# A nanobody against a peptidase propeptide domain protein

The target is a peptidase propeptide domain-containing protein from Pseudomonadota, or possibly one domain of it. The site is mostly strand surface, with some adjoining loop residues, and mixes charged and hydrophobic side chains.

Target sequence: MIDNDTALEIARKRAEENGWPFGEPVWIEYRPGWLGRSGRFEIETSAGMLGSKSLFEIDAATGQILSAAYIPR

Starting nanobody (VHH): QVQLVESGGGLVQPGGSLRLSCAASRSLSSFMYMGWYRQAPGKERESVASHSRFSSTYYADSVKGRFTISRDNAKNTVYLQMNSLKPEDTAVYYCTTVERGSGEISWGQGTQVTVSS

This is the structural model for those sequences.
């Protein structure tokens, strides 16, 4: 199972590839899986005062990006 | 495909109140973002208020203290309570969601809010 820092780096790289902002504050939470399923990391970062956000869900076992989106201001 | 239906817009005098509703075709738990945007004639669309998983509530500075986002999970509905309305709040208001998994952003058709004396 990957740790928080690994999940954050995966998300940061995807944001960089897409030209999405990825800066402080950054929220991360691990959500455990159920019966035989791996959990996931939920990551949210804000691009400052304008209400834009980058949002991610990352598989905790594989590091696969399950969800990724950018919400513009 | 998610469908979003806004209602509750209308014509109101300055200082008045309106409550916008956005009925979603899916459970609100299927979204990682729910929010409201607005666009006035000749202006860029802007985020007004939103609710996401971590930063529970965002408000644009121009509406803080006057607008409140809320939801009713049982009805799959997101609300925007708008108080102390000003002519500057005149715009089409859009409900917006981001679906978990696909990351797909969905927009409603919009509801007109007009604040005029």
């Amino acid at each position: 199972m990957i740790d928080n820092d690994t999940a954050l780096e995966i998300a940061r790289k995807r944001a960089e590839e897409n030209g999405w902002p990825f800066g402080e504050p950054v929220w991360i939470e691990y959500r455990p899986g159920w019966l035989g399923r791996s959990g996931r990391f939920e990551i949210e970062t804000s691009a400052g005062m304008l209400g834009s956000k980058s949002l991610f869900e990352i598989d905790a076992a594989t590091g696969q990006i399950l969800s990724a989106a950018y919400i513009p201001r | 495909q998610v469908q979003l239906v806004e209602s509750g817009g209308g014509l109101v005098q300055p200082g008045g109140s309106l409550r916008l509703s956005c009925a979603a075709s899916r459970s609100l738990s299927s979204f990682m973002y729910m929010g409201w945007y607005r666009q006035a004639p000749g202006k860029e669309r802007e985020s007004v208020a939103s609710h996401s998983r971590f930063s529970s509530t965002y408000y644009a500075d121009s509406v803080k203290g006057r607008f409140t986002i809320s939801r009713d999970n049982a009805k799959n509905t997101v609300y925007l309570q708008m108080n102390s309305l000003k002519p500057e709040d005149t715009a089409v208001y859009y409900c917006t969601t981001v679906e978990r998994g696909s990351g797909e952003i969905s927009w409603g058709q919009g509801t007109q809010v007009t604040v005029s004396s």

Structures and outcomes here come from prediction, not from measurement. Numbering runs sequentially along each chain, without an antibody scheme. Each mutant is built on the best design so far, the incumbent, and compared with it.

## 1. R53K/R100L

With R53K/R100L, the modelled binder may well bind less avidly. In CDR2, Lys53 keeps the salt bridge to target Glu42 and adds one to target Glu57. In CDR3, Leu100 only grazes Glu57, with which arginine pairs. Either swap could be responsible, and both are dropped.

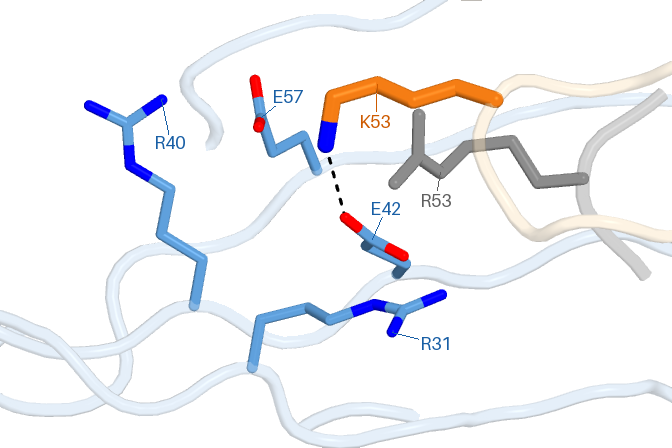
R53K with target Arg31, Arg40, Glu42 and Glu57, showing the old side chain in gray, the new in orange and target residues in blue. Throughout, dashed lines are the polar contacts of just the one model drawn; the text goes by what most predictions agree on, which may be fewer bonds.

## 2. F54Y

For this binder, F54Y is predicted to be about binding-neutral. The CDR2 ring leaves target Trp27, Ile28, Glu29 and Glu44, keeps Glu42 and meets Arg31. The exchange brings no clear benefit, so the starting design stays.

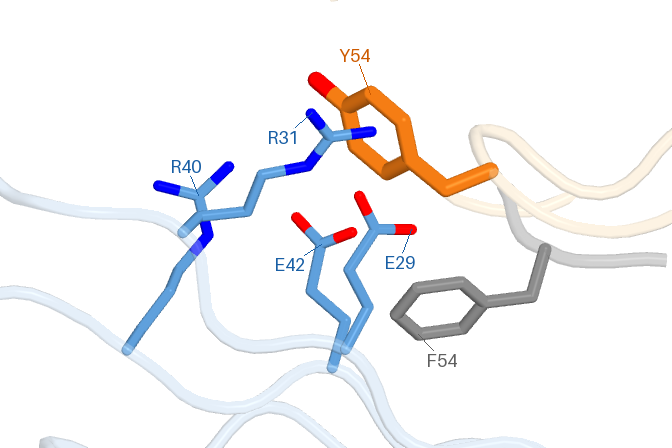
F54Y with target Glu29, Arg31, Arg40 and Glu42, the old binder overlaid on the new pose.

## 3. R53F/G101R

R53F/G101R is expected to weaken binding. Phe53 spreads over a target patch including Trp27, Ile43 and Leu55, but cannot form the salt bridge to Glu42. Arg101 loses glycine's backbone hydrogen bond to target Ser67, and binder Tyr58 leaves target Leu50 and Gly51. The new packing apparently fails to cover these losses, and neither swap is kept.

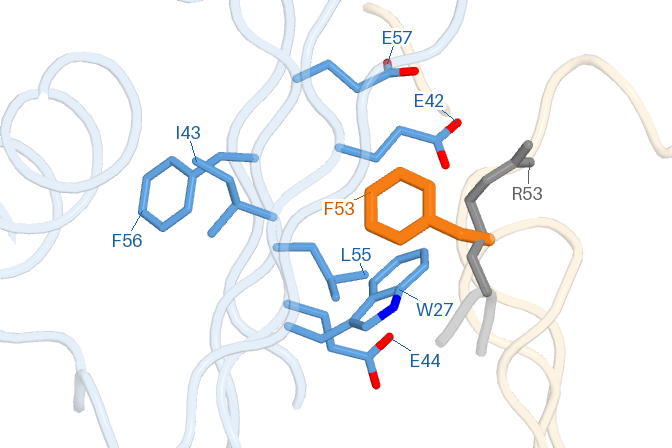
R53F with target Trp27, Glu42, Ile43, Glu44, Leu55 and Glu57.

## 4. S55D

The S55D variant's computed affinity probably rises above the incumbent's. Ser55 in CDR2 hydrogen-bonds to target Glu44, whereas Asp55 has no consistent partner in this model, so the contacts do not explain the gain. This mutant becomes the incumbent.

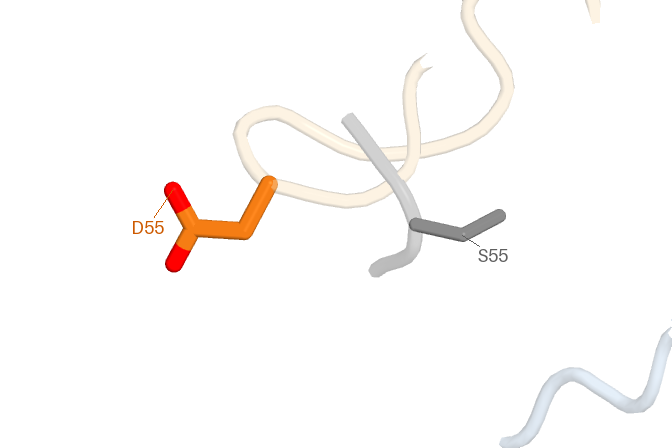
S55D, the old binder overlaid on the new pose, with no target residue near enough to draw.

## 5. F54L

After F54L, the binder is predicted to gain affinity over the incumbent. Phe54 at this stage rests only against target Glu29. Leu54 contacts two target stretches, Trp27 to Glu29 and Glu42 to Glu44, and makes a backbone hydrogen bond to Glu44. A compact, branched side chain plausibly lets CDR2 settle closer to the strands. F54L joins S55D in the incumbent.

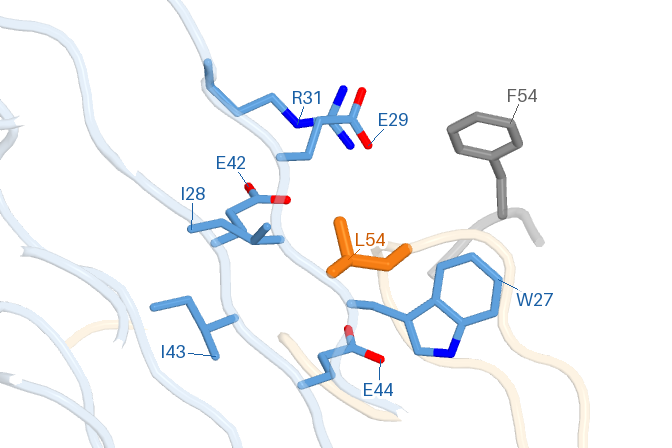
F54L with target Trp27 to Glu29 and Glu42 to Glu44, the old binder overlaid on the new pose.

## 6. L54M

With L54M, the modelled binder may well bind far less avidly. Met54 loses target Glu29 and Ile43, and both it and binder Arg53 lose their backbone hydrogen bonds to target Glu44. Methionine is also hydrophobic, which suggests that leucine's shape matters. Leu54 stays.

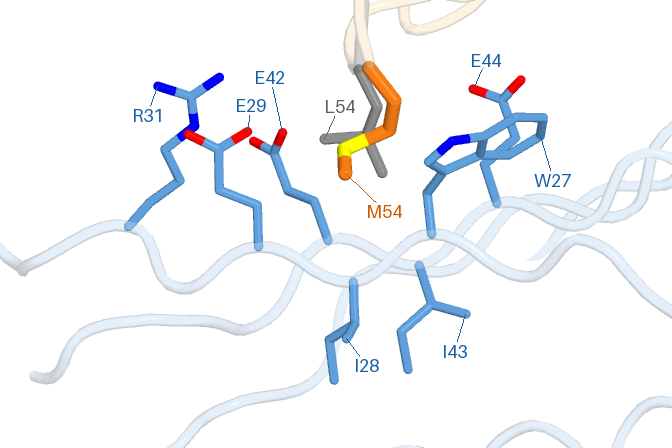
L54M with target Trp27 to Glu29 and Glu42 to Glu44.

## 7. M32T/R100D

For this binder, M32T/R100D is predicted to hinder binding severely. Met32 in CDR1 lies against target Leu55, Glu57 and Ser67, while the shorter threonine only brushes Leu55. Asp100 replaces a salt bridge with a negative charge near target Glu42 and Glu57. Repulsion and lost packing may both contribute, and the pair is discarded.

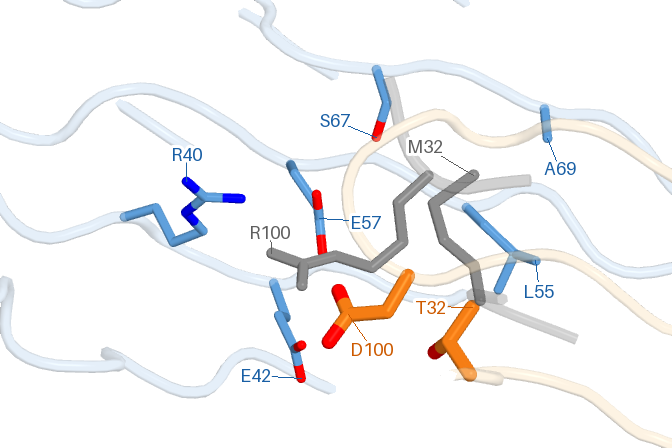
M32T/R100D with target Glu42, Leu55, Glu57 and Ser67.

## 8. G103S/I105L

G103S/I105L is expected to weaken binding. In CDR3, Ser103 skims target Ala68 and Ala69 as glycine does, while Leu105 makes firmer contact, at target Ile71 and Pro72. However, binder Tyr37, Ser47 and Val98 lose target Ile71, Arg73 and Leu55, respectively. The local gain may come at their expense, and the incumbent stands.

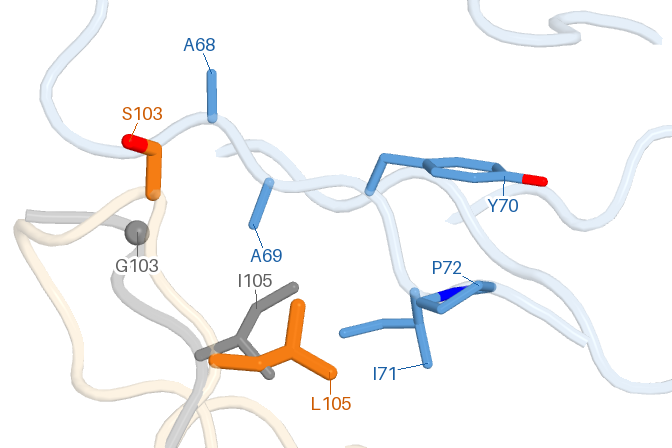
G103S/I105L with target Ala68 to Pro72.

## 9. L54H

The L54H variant's computed affinity probably sinks below the incumbent's. His54 retains the backbone hydrogen bond to target Glu44 but gives up target Ile28, Glu42 and Ile43. Binder Arg53 loses its own backbone bond to that same Glu44. A flat, polar ring seems to fit less well than leucine, which stays.

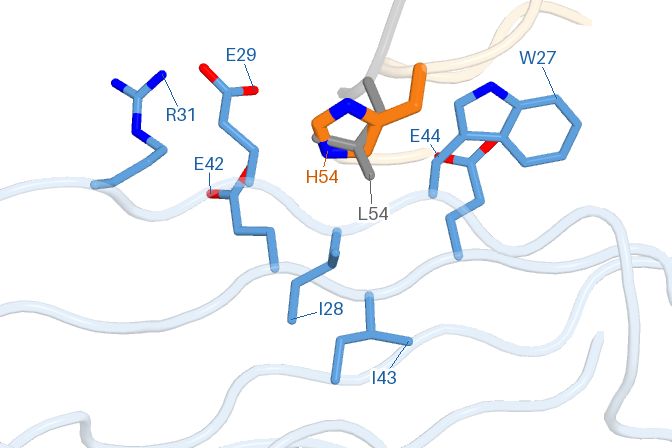
L54H with target Trp27 to Glu29 and Glu42 to Glu44.

## 10. Y33R

After Y33R, the binder is predicted to lose affinity. Tyr33 in CDR1 leans on target Ile71. Arginine instead reaches target Leu55 and pairs with target Glu44, but also lies against the like-charged target Lys53. Binder Arg53 loses its backbone bond to Glu44, so the new salt bridge may come at a cost to CDR2. Tyr33 is retained.

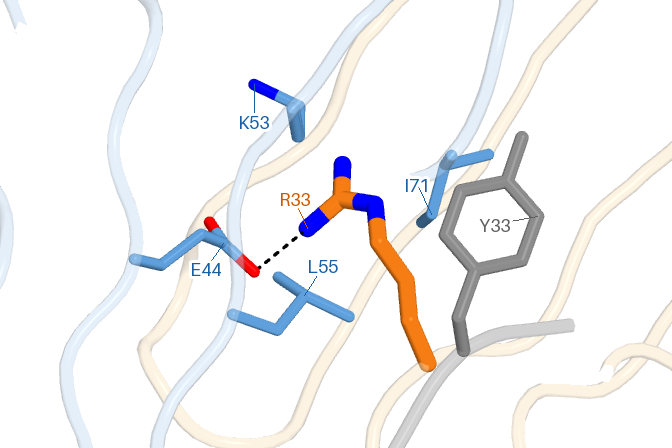
Y33R with target Glu44, Lys53, Leu55 and Ile71.

## 11. L54Y/V98L

With L54Y/V98L, the modelled binder may well bind much less avidly. Tyr54 adds a hydrogen bond to target Glu29 but loses Ile28 and Ile43. Leu98 in CDR3 trades target Ile71 for Ala69, and binder Tyr37 also parts from Ile71. The result fits a preference for leucine at 54, though V98L may share the blame. Neither swap is kept.

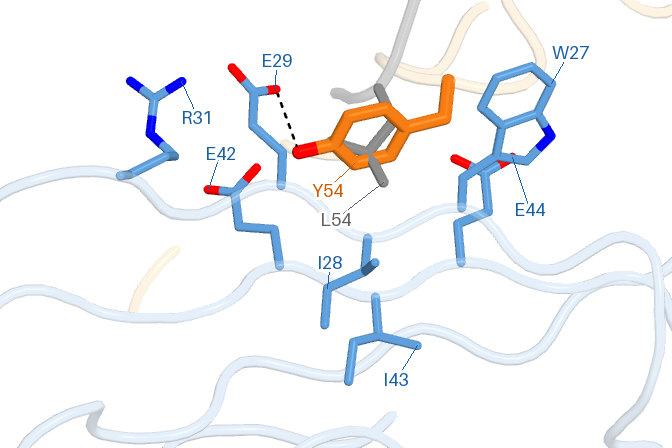
L54Y with target Trp27 to Glu29 and Glu42 to Glu44.

## 12. G103Y

For this binder, G103Y is predicted to hinder binding. Where glycine hardly meets the target, tyrosine covers target Leu55 to Glu57 and Ser67 to Ala69, and hydrogen-bonds to the Phe56 backbone. But the nanobody shifts, and its Met32, Tyr37 and Ser47 lose target Ser67, Ile71 and Arg73, respectively. Making room for the ring seems to cost more than it returns, and Gly103 stays.

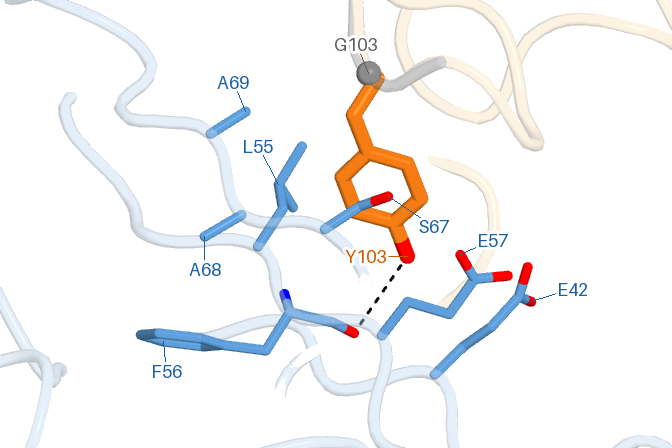
G103Y with target Leu55 to Glu57 and Ser67 to Ala69, the old binder overlaid on the new pose.

## 13. S52V/S56G

S52V/S56G is expected to weaken binding sharply. Val52 touches target Trp27 and Glu44 but lacks the hydroxyl that bonds serine to Glu44. Binder position 56 makes little contact either way, though glycine could loosen CDR2. The nanobody repositions, and its Tyr37 hydrogen bond moves from the backbone of target Pro72 to that of Gly51. The swaps' effects cannot be separated, and both are dropped.

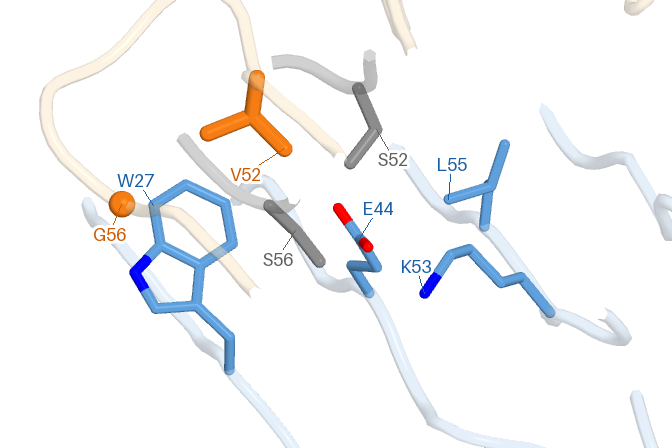
S52V/S56G with target Trp27, Glu44, Lys53 and Leu55.

## 14. M32L/R100S

The M32L/R100S variant's computed affinity probably rises above the incumbent's. Leu32 keeps target Glu57 while giving up Leu55 and Ser67. Ser100 replaces the salt bridge to Glu57 with a hydrogen bond and removes a positive charge near target Arg40. The backbone bond of binder Gly101 moves from Ser67 to Glu57 as well. Engaging this glutamate without nearby repulsion may help, but neither swap is tested alone. Both enter the incumbent.

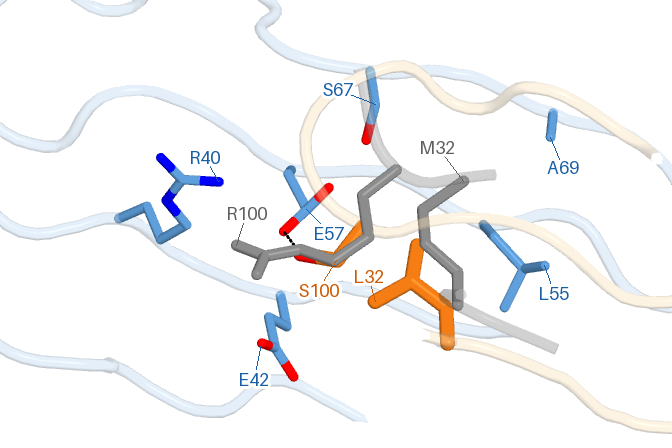
M32L/R100S with target Arg40, Leu55, Glu57 and Ser67.

## 15. S102T

After S102T, the binder is predicted to roughly match the incumbent's affinity. Either side chain only brushes target Leu66 and Ser67, so the extra methyl group apparently has little to engage. Ser102 stays.

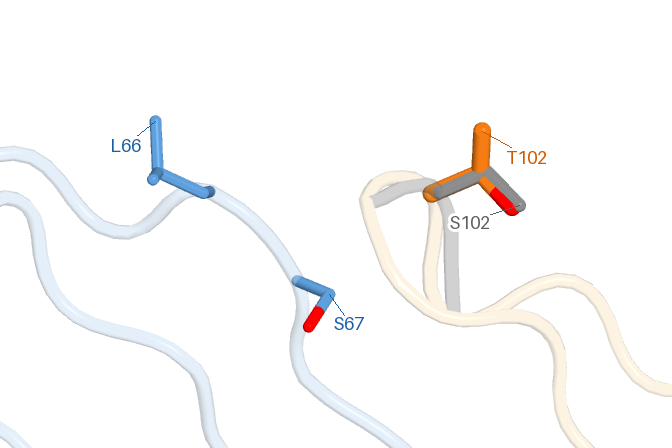
S102T with target Leu66 and Ser67.

## 16. S100K

With S100K, the modelled binder may well bind less avidly. Lysine loses serine's hydrogen bond to target Glu57 and forms no salt bridge in return. A well-placed donor seems to count for more here than opposite charge alone. Ser100 is retained.

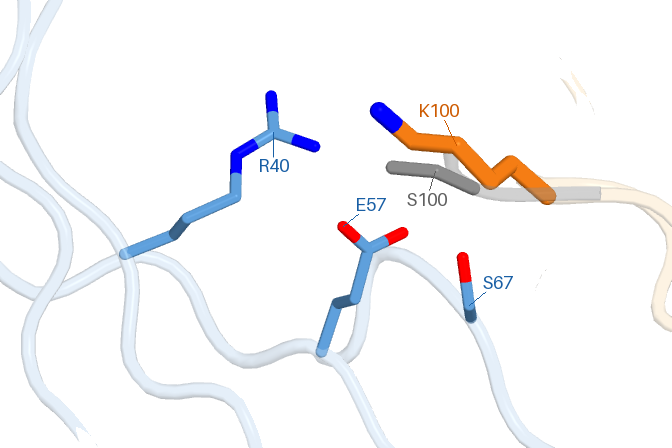
S100K with target Arg40, Glu57 and Ser67.

## 17. S102N

For this binder, S102N is predicted to be about binding-neutral. Ser102 has only glancing contact, whereas Asn102 and its neighbors Gly101 and Gly103 make backbone hydrogen bonds to target Ser67. The contacts do not explain why this brings no clear gain. The incumbent is unchanged.

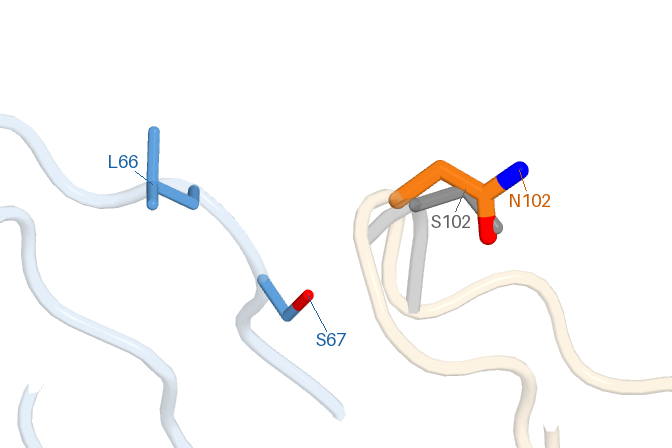
S102N with target Leu66 and Ser67.

## The best design and what the target wants

The best design is mutant 14, carrying M32L/F54L/S55D/R100S. It is predicted to bind far better than the start, with a confidently modelled interface. Here binder Asp55 hydrogen-bonds to target Trp27 and forms a salt bridge with target Lys53, contacts not seen when it first enters.

Final sequence: QVQLVESGGGLVQPGGSLRLSCAASRSLSSFLYMGWYRQAPGKERESVASHSRLDSTYYADSVKGRFTISRDNAKNTVYLQMNSLKPEDTAVYYCTTVESGSGEISWGQGTQVTVSS

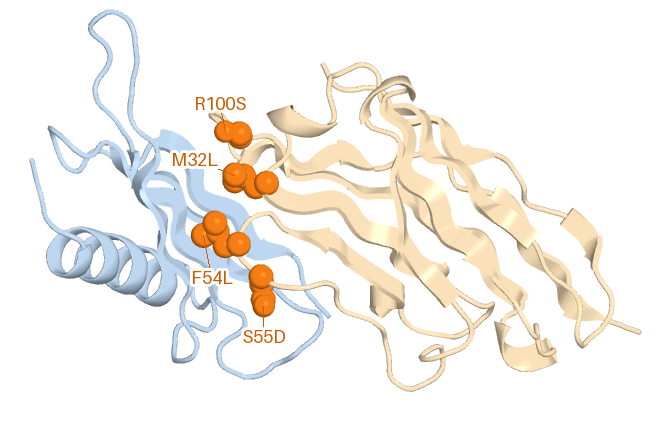
The final complex, with the target in pale blue, the binder in pale orange and the M32L/F54L/S55D/R100S side chains as orange spheres.

The predictions favor a CDR2 fitted closely to the target's strands. Binder position 54 wants a compact, branched hydrophobe: leucine beats phenylalanine, histidine and especially methionine in single swaps. Aspartate is preferred to serine at 55. Paired swaps suggest keeping a small hydroxyl at 52 for target Glu44 and arginine at 53 for target Glu42.

Around target Glu57, the favored arrangement is binder Leu32, a short neutral donor at 100 and the Gly101 backbone. Binder Tyr33 and framework Tyr37 supply aromatic contact with target Ile71, while binder Tyr58 covers target Leu50 and Gly51. Binder position 102 tolerates the small polar residues tried.

The predictions disfavor arginine at binder position 33, a bulky ring at 103 and probably an acid at 100. They also tend to disfavor swaps that add local contacts while displacing established ones elsewhere.